A glycine, with no side chain to cover its backbone, sat among the helices that formed the binding site on this target, a bacterial ABM domain-containing protein. The binder set against it was a 78-residue helical minibinder. All the structures and binding changes below came from a computational model, and none was observed in an experiment.

Target sequence: MIIILARINVRPEKRRELRLTFQAIVEQLRKERGCLRANFYQAAENENEFLVVEEWATHKDTNDHLASDLITVLIGAGSLMVRPPEIMIHTVNNSKKFGSDYQ

Starting binder: SSPEEFARYAAFDYRTLVVLKRRYPKLFEEIKSKFPEIAKVKSAADALKYAPDVNILLFFARGKLGEKKMDEVVEEAQ

Predicted starting complex, target first:
Amino acid sequence: MIIILARINVRPEKRRELRLTFQAIVEQLRKERGCLRANFYQAAENENEFLVVEEWATHKDTNDHLASDLITVLIGAGSLMVRPPEIMIHTVNNSKKFGSDYQ
Amino acid sequence: SSPEEFARYAAFDYRTLVVLKRRYPKLFEEIKSKFPEIAKVKSAADALKYAPDVNILLFFARGKLGEKKMDEVVEEAQ
């Protein structure tokens, strides 16, 4: 399983535009093969900070996504941000739900 | 932002689509195939109704053309 985290800092006057655009982006992400989950979050401590969380089934599906048209959209959306987004790709070798050992 | 401001943005975005189609017809055909909801956008009112889809399309165009070429499209749409 692969997790992608994109950390976004929006220009305050562009906040609504970014929110609307990324709501639509995550809807399209969820339709891609191997996308297990995609969410768009706003930080409670700073209304101009956003996080996209993506979960992918395989490295192949992740690589197809990273070469996709939605990445081109993200590049174009950089004009709304105070700095380039920070994108981290994590390979998950093991996952455990907290508290599952007591069930 | 006010309802009137959103209507002005949508009208501008629609003009930008028209300019993009004229200047870069091959890119516009690629966009139509990748973002099929754009087929529903045939007026400024449609651009307001489908604003998220139009925003995605215009950002895709900017990503493909680069800032300079896209800024020229935007300037003509003014």

Each variant was built on the best design so far, the incumbent, and compared with it. All swaps were in the binder.

## Variant 1: I56M

I56, on the binder's fourth helix, rested against target A24, I25 and V73. In the modelled complex, I56M bound about as favorably as the incumbent and was not kept. The methionine lay against target Q28 instead, apparently trading one patch for another of similar value.

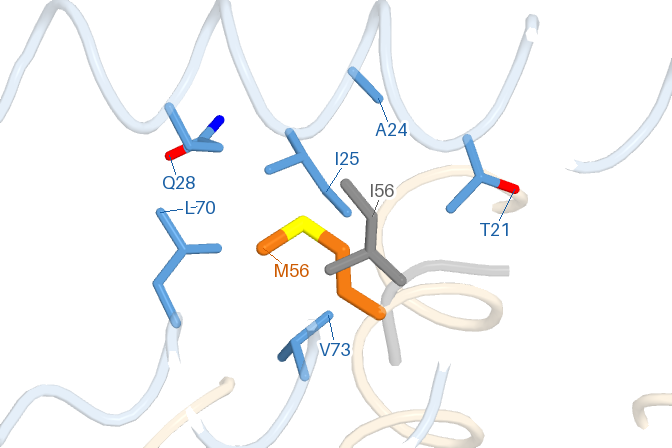
I56M beside target A24, I25, Q28 and V73, with the old side chain in gray, the new one in orange and target residues in blue. Only one of the repeated predictions is pictured each time, with dashes for its possible hydrogen bonds; some don't hold up in repeat predictions, and the text doesn't count them.

## Variant 2: R62S

R62S shortened an arginine that lay over the site's glycine, target G76. The prediction was that binding went down. The serine could not be placed reliably, but it was probably too short to cover the backbone that a glycine leaves exposed.

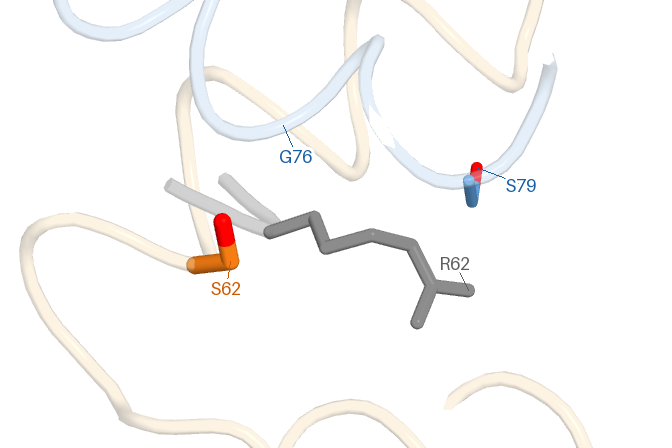
R62S laid onto the earlier design's pose, with target G76 and S79.

## Variant 3: G63R

Binder G63 only grazed target T72, I75 and G76. With G63R, the computed interface was far worse than the incumbent's. No dependable pose emerged, though a likely explanation is that the helices passed too closely here to admit a large side chain.

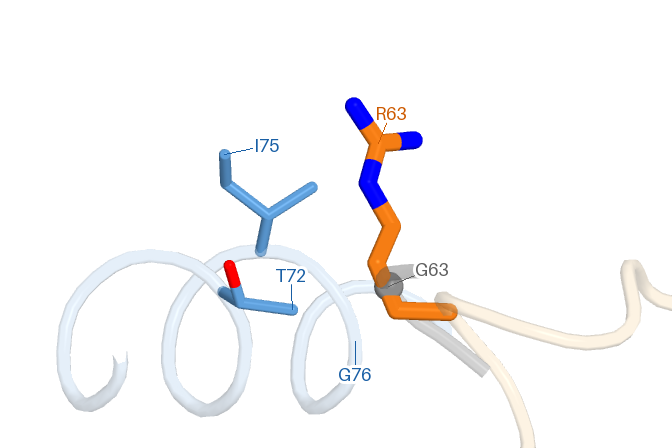
G63R with target T72, I75 and G76.

## Variant 4: K34D

K34, on the binder's second helix, leaned on target D69 and formed a salt bridge with it. The K34D swap was predicted to hurt binding badly. The new geometry was uncertain, but aspartate would be expected to break the bridge and bring like charges together.

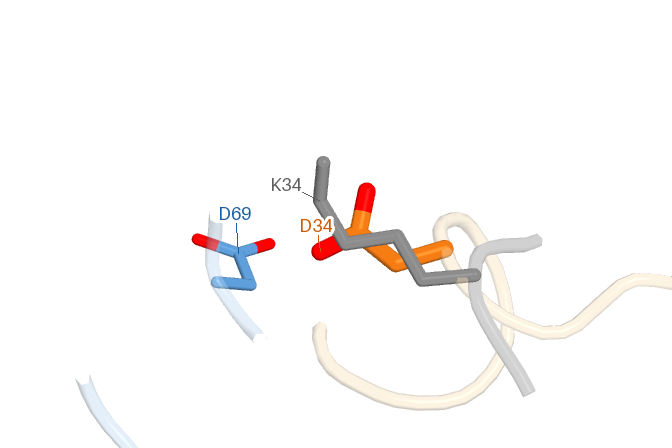
K34D with target D69.

## Variant 5: P52W and F60W

Tryptophans replaced P52, which brushed target A24, and F60, which sat against target D69, T72 and V73. The binder bearing both underperformed the incumbent in the model. Neither ring had a trustworthy position. Excess bulk was a reasonable suspect, although the blame could not be assigned to either swap alone.

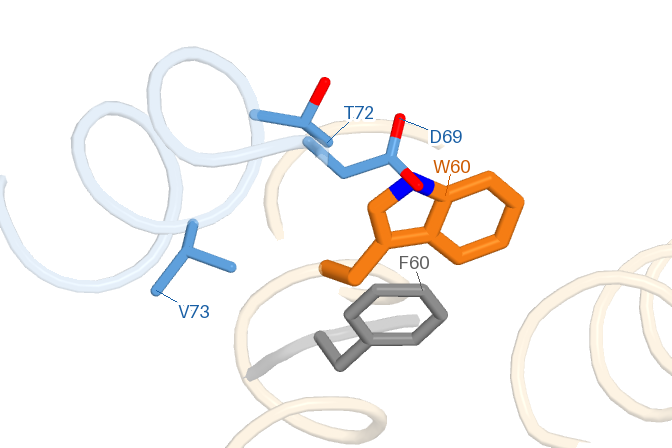
F60W with target D69, T72 and V73.

## Variant 6: F35Y

F35Y added a hydroxyl to a binder loop residue that had no lasting contact with the target. With it in place, the binder was expected to bind less well. The tyrosine's placement was unresolved, and the contacts did not explain the loss.

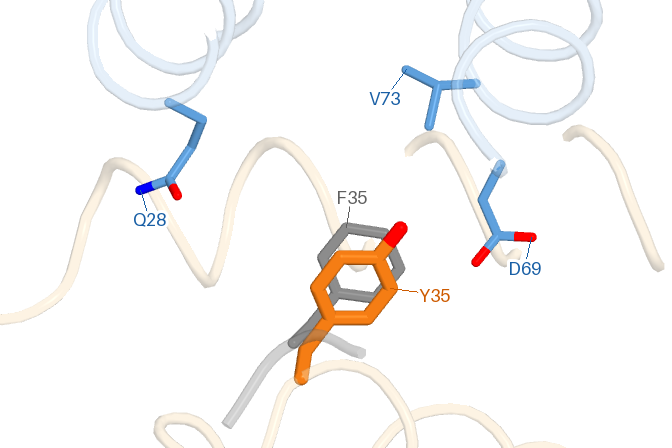
F35Y with target Q28, D69 and V73.

## Variant 7: F59M and F60M

Two neighboring rings on the fourth helix became methionines. F59 had touched target T21, V73, G76, A77 and L80, while F60 covered target D69, T72 and V73. The modelled variant bound less favorably than the incumbent and gave no reliable pose. Flexible chains may have packed less well than a ring at one or both positions.

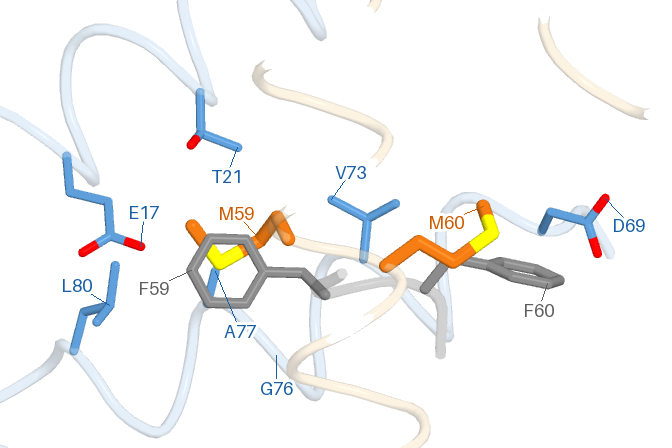
F59M and F60M with target T21, D69, V73, G76, A77 and L80.

## Variant 8: F59Q

F59Q left F60 alone and put a neutral amide in place of the ring that met target T21, V73, G76, A77 and L80. Predicted binding went up sharply, and this variant became the incumbent.

Q59 let go of V73 but held the ring's other partners. Further along the helix, binder A51 gained a contact with target L20, and P52 with target L20 and Q23. The slimmer, more polar side chain may have suited the spot beside T21 and let the helix settle better, so some of the benefit could have arisen away from the swap itself.

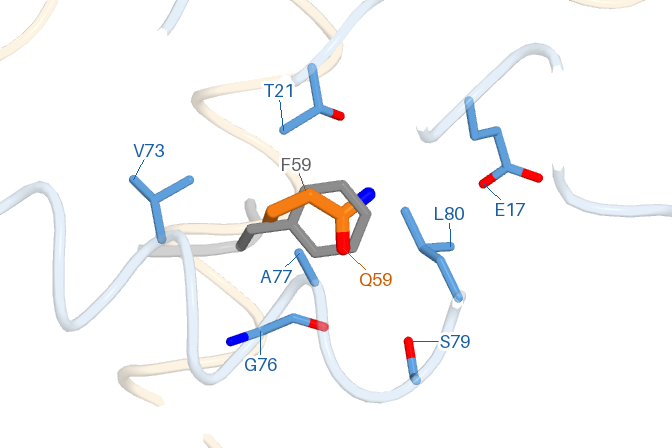
F59Q with target T21, V73, G76, A77 and L80.

## Variant 9: P52R

In the new incumbent, P52 nestled against target L20, Q23 and A24. The computed interface for P52R was about equal, so proline stayed. Arginine touched and hydrogen-bonded to target Q23 and formed a salt bridge with target E27, but gave up L20 and A24. The polar gains seemed only to pay for the lost nonpolar packing.

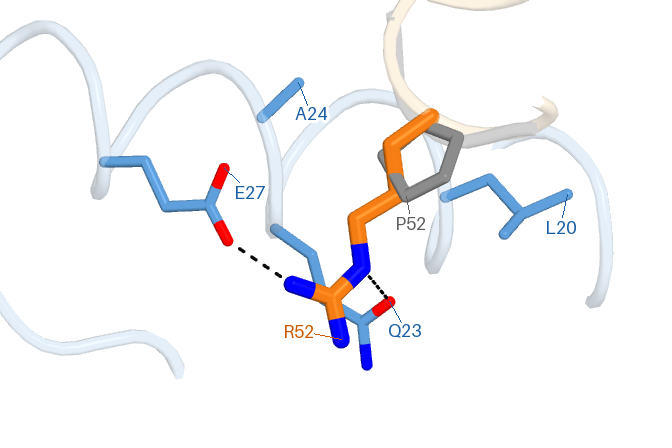
P52R with target L20, Q23, A24 and E27.

## Variant 10: N55D

N55 lay against target L20, and N55D gave it a negative charge with little change in shape. The swap hurt predicted binding severely.

D55 still touched L20, and binder Q59 even gained a hydrogen bond to target E17. However, the contacts that A51 and P52 had picked up with F59Q disappeared. Repulsion between D55 and nearby E17 may have shifted the helix, at a cost that the new hydrogen bond could not cover.

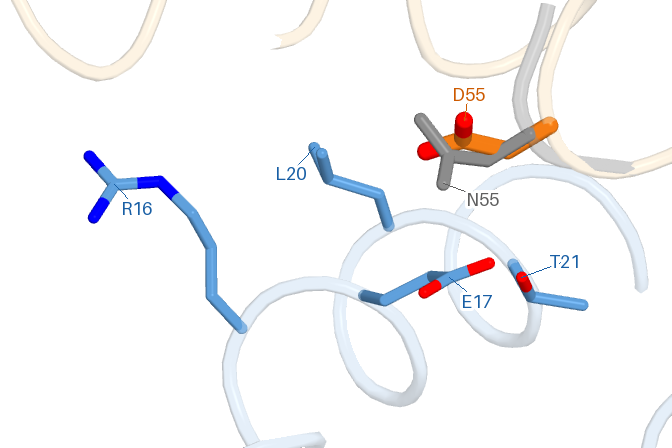
N55D with target R16, E17, L20 and T21.

## Variant 11: Y9E and L48E

Glutamates replaced Y9, which rested on target R16 from the first helix, and L48, which had no regular target partner. In the model, this binder performed like the incumbent, and neither swap was retained. E9 kept the contact with R16 and added a salt bridge, while E48 stayed out of the interface. The bridge may simply have been worth about as much as the tyrosine's packing.

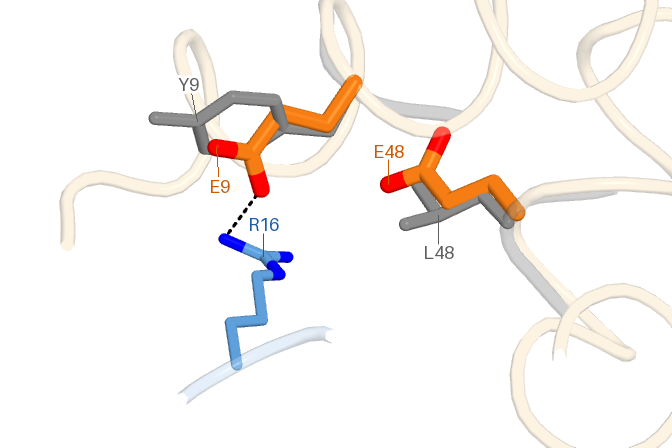
Y9E and L48E with target R16.

## Variant 12: F35L

By this point, binder F35 was resting on target Q28. With F35L in place, the binder was predicted to hold the target less well. Leucine only skimmed Q28, which suggested that the ring's reach mattered. Tyrosine had also fared worse on the starting design, so being aromatic was apparently not sufficient.

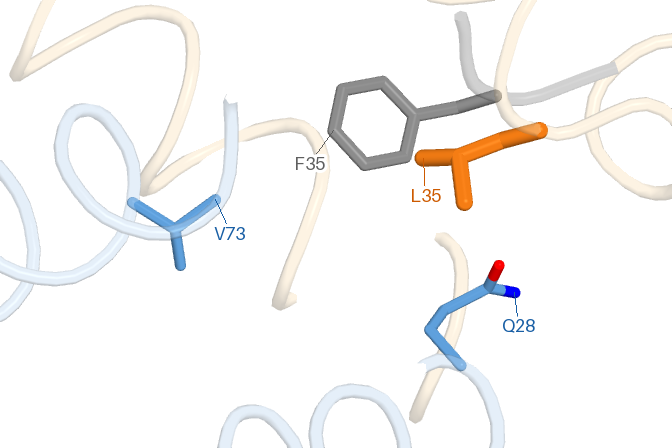
F35L with target Q28 and V73.

## Variant 13: Q59L

Q59L put a branched hydrophobic side chain where glutamine met target T21, G76, A77 and L80. The simulated complex was less favorable than the incumbent's.

Leucine lost T21 and picked up target V73, while binder A51 and P52 lost their hold on the target's L20 and Q23 patch. This resembled the arrangement with phenylalanine, hinting that hydrophobic residues here drew the helix toward V73 at the expense of that patch.

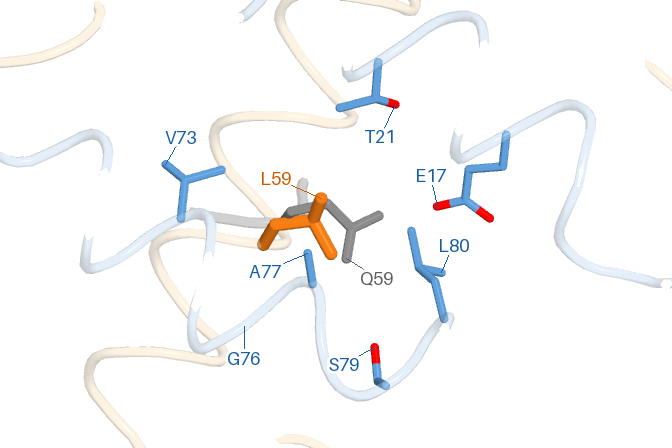
Q59L with target T21, V73, G76, A77 and L80.

## Variant 14: Q59D

Q59D offered the same target residues, T21, G76, A77 and L80, a short acidic side chain. The model's call was a steep drop in binding, with no well-defined pose. Polarity alone evidently did not suffice. Aspartate probably lacked the reach, and its charge would be costly to bury near target E17.

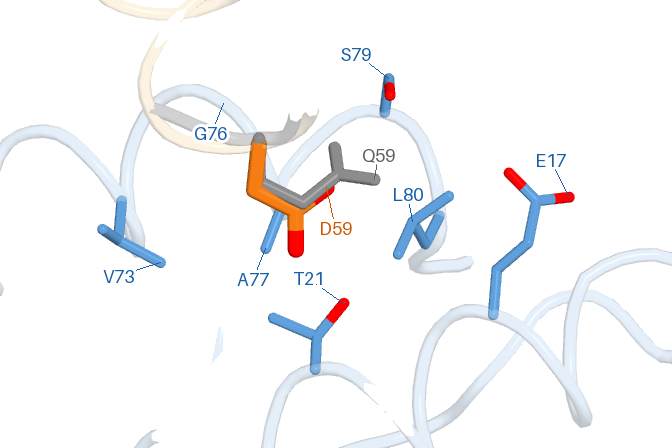
Q59D laid onto the earlier design's pose, with target E17, T21, G76, A77 and L80.

## Variant 15: K34E

K34E reversed the charge of the lysine that was still paired with target D69. The computed interface came out far worse than the incumbent's. Glutamate could not be positioned with confidence. Since it fared as aspartate had despite its extra length, charge was the likely problem in both cases.

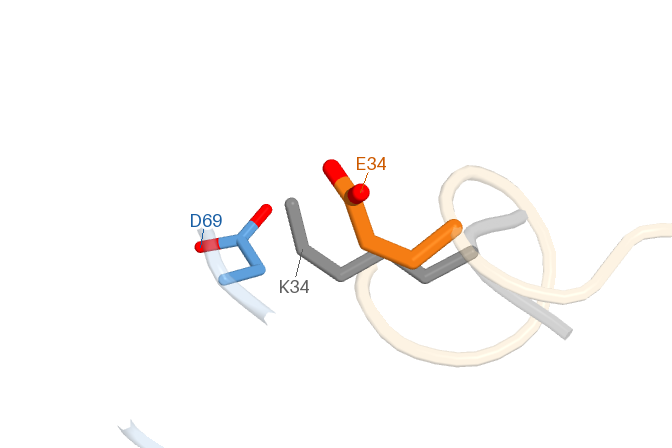
K34E with target D69.

## Variant 16: I56M

I56M was tried again, now alongside Q59, with the isoleucine still against target A24, I25 and V73. The swap helped predicted binding, and the variant became the incumbent.

This time methionine kept A24, I25 and V73, which it had abandoned in the starting design. The way the helix sat with Q59 may have let the longer, more flexible chain fit that patch. The value of the swap depended on the design it was made in.

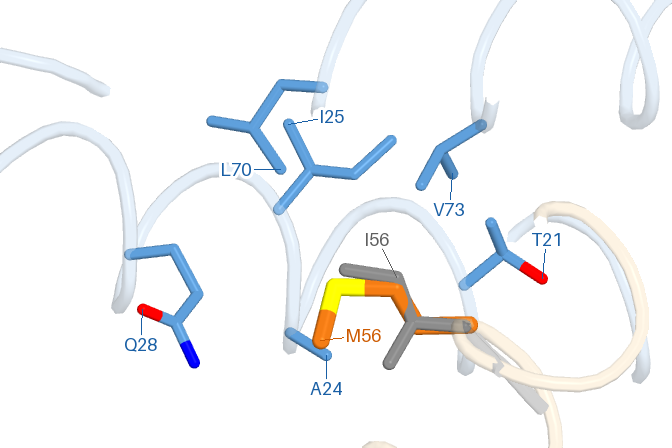
I56M with target A24, I25, Q28 and V73.

## Variant 17: F6E and E67N

F6 had touched target R16 at the start but no longer had a stable partner, and E67, on the fifth helix, just brushed target S79. The binder bearing F6E and E67N outperformed the incumbent in the prediction, and both swaps were kept.

E6 lay against R16 and formed a salt bridge with it, while binder D13 lost its own bridge to that arginine. N67 remained at the fringe of S79. A better-placed partner for R16 was a plausible cause, but neither swap was tested alone.

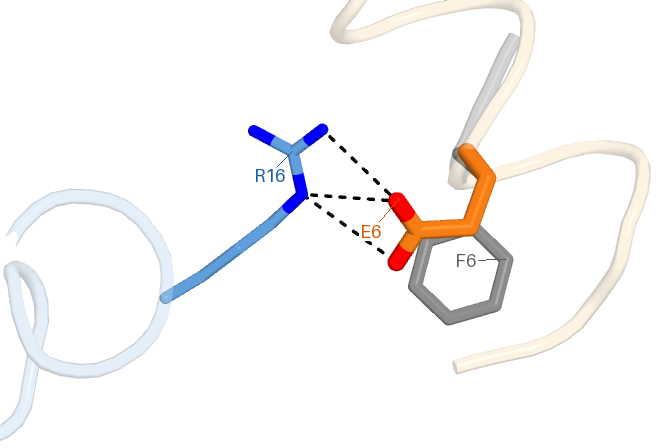
F6E with target R16.

## What the predictions favored

The best design carried F6E, I56M, F59Q and E67N. Its predicted binding was far better than the start's, and its interface was modelled with confidence.

Final binder: SSPEEEARYAAFDYRTLVVLKRRYPKLFEEIKSKFPEIAKVKSAADALKYAPDVNMLLQFARGKLGNKKMDEVVEEAQ

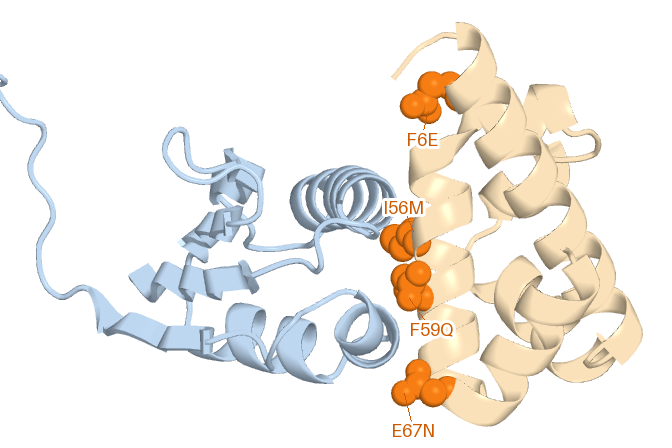
The whole final complex, with the target in pale blue, the binder in pale orange and side chains that differ from the start as orange spheres.

The binder's fourth helix carried most of the interface. At position 59, the predictions favored the neutral amide of glutamine against target T21, G76, A77 and L80, ahead of phenylalanine, leucine or aspartate. With Q59 present, they preferred methionine at 56, which in the final model met target A24, I25, Q28 and V73. Binder A51, P52 and a neutral N55 covered target L20, although arginine was tolerated at 52. F60 remained against target D69, T72 and V73, having been changed only in paired swaps. Glycine at 63 and a long arginine at 62, which ended up hydrogen-bonded to target S79, suited the surface around target G76.

Away from that helix, the predictions favored a positive lysine at 34 opposite target D69 and phenylalanine at 35 beside target Q28. An acid at 6 facing target R16 was also favored, at least together with E67N. The swaps most worth avoiding were acids at binder positions 34, 55 or 59 and a bulky arginine at 63.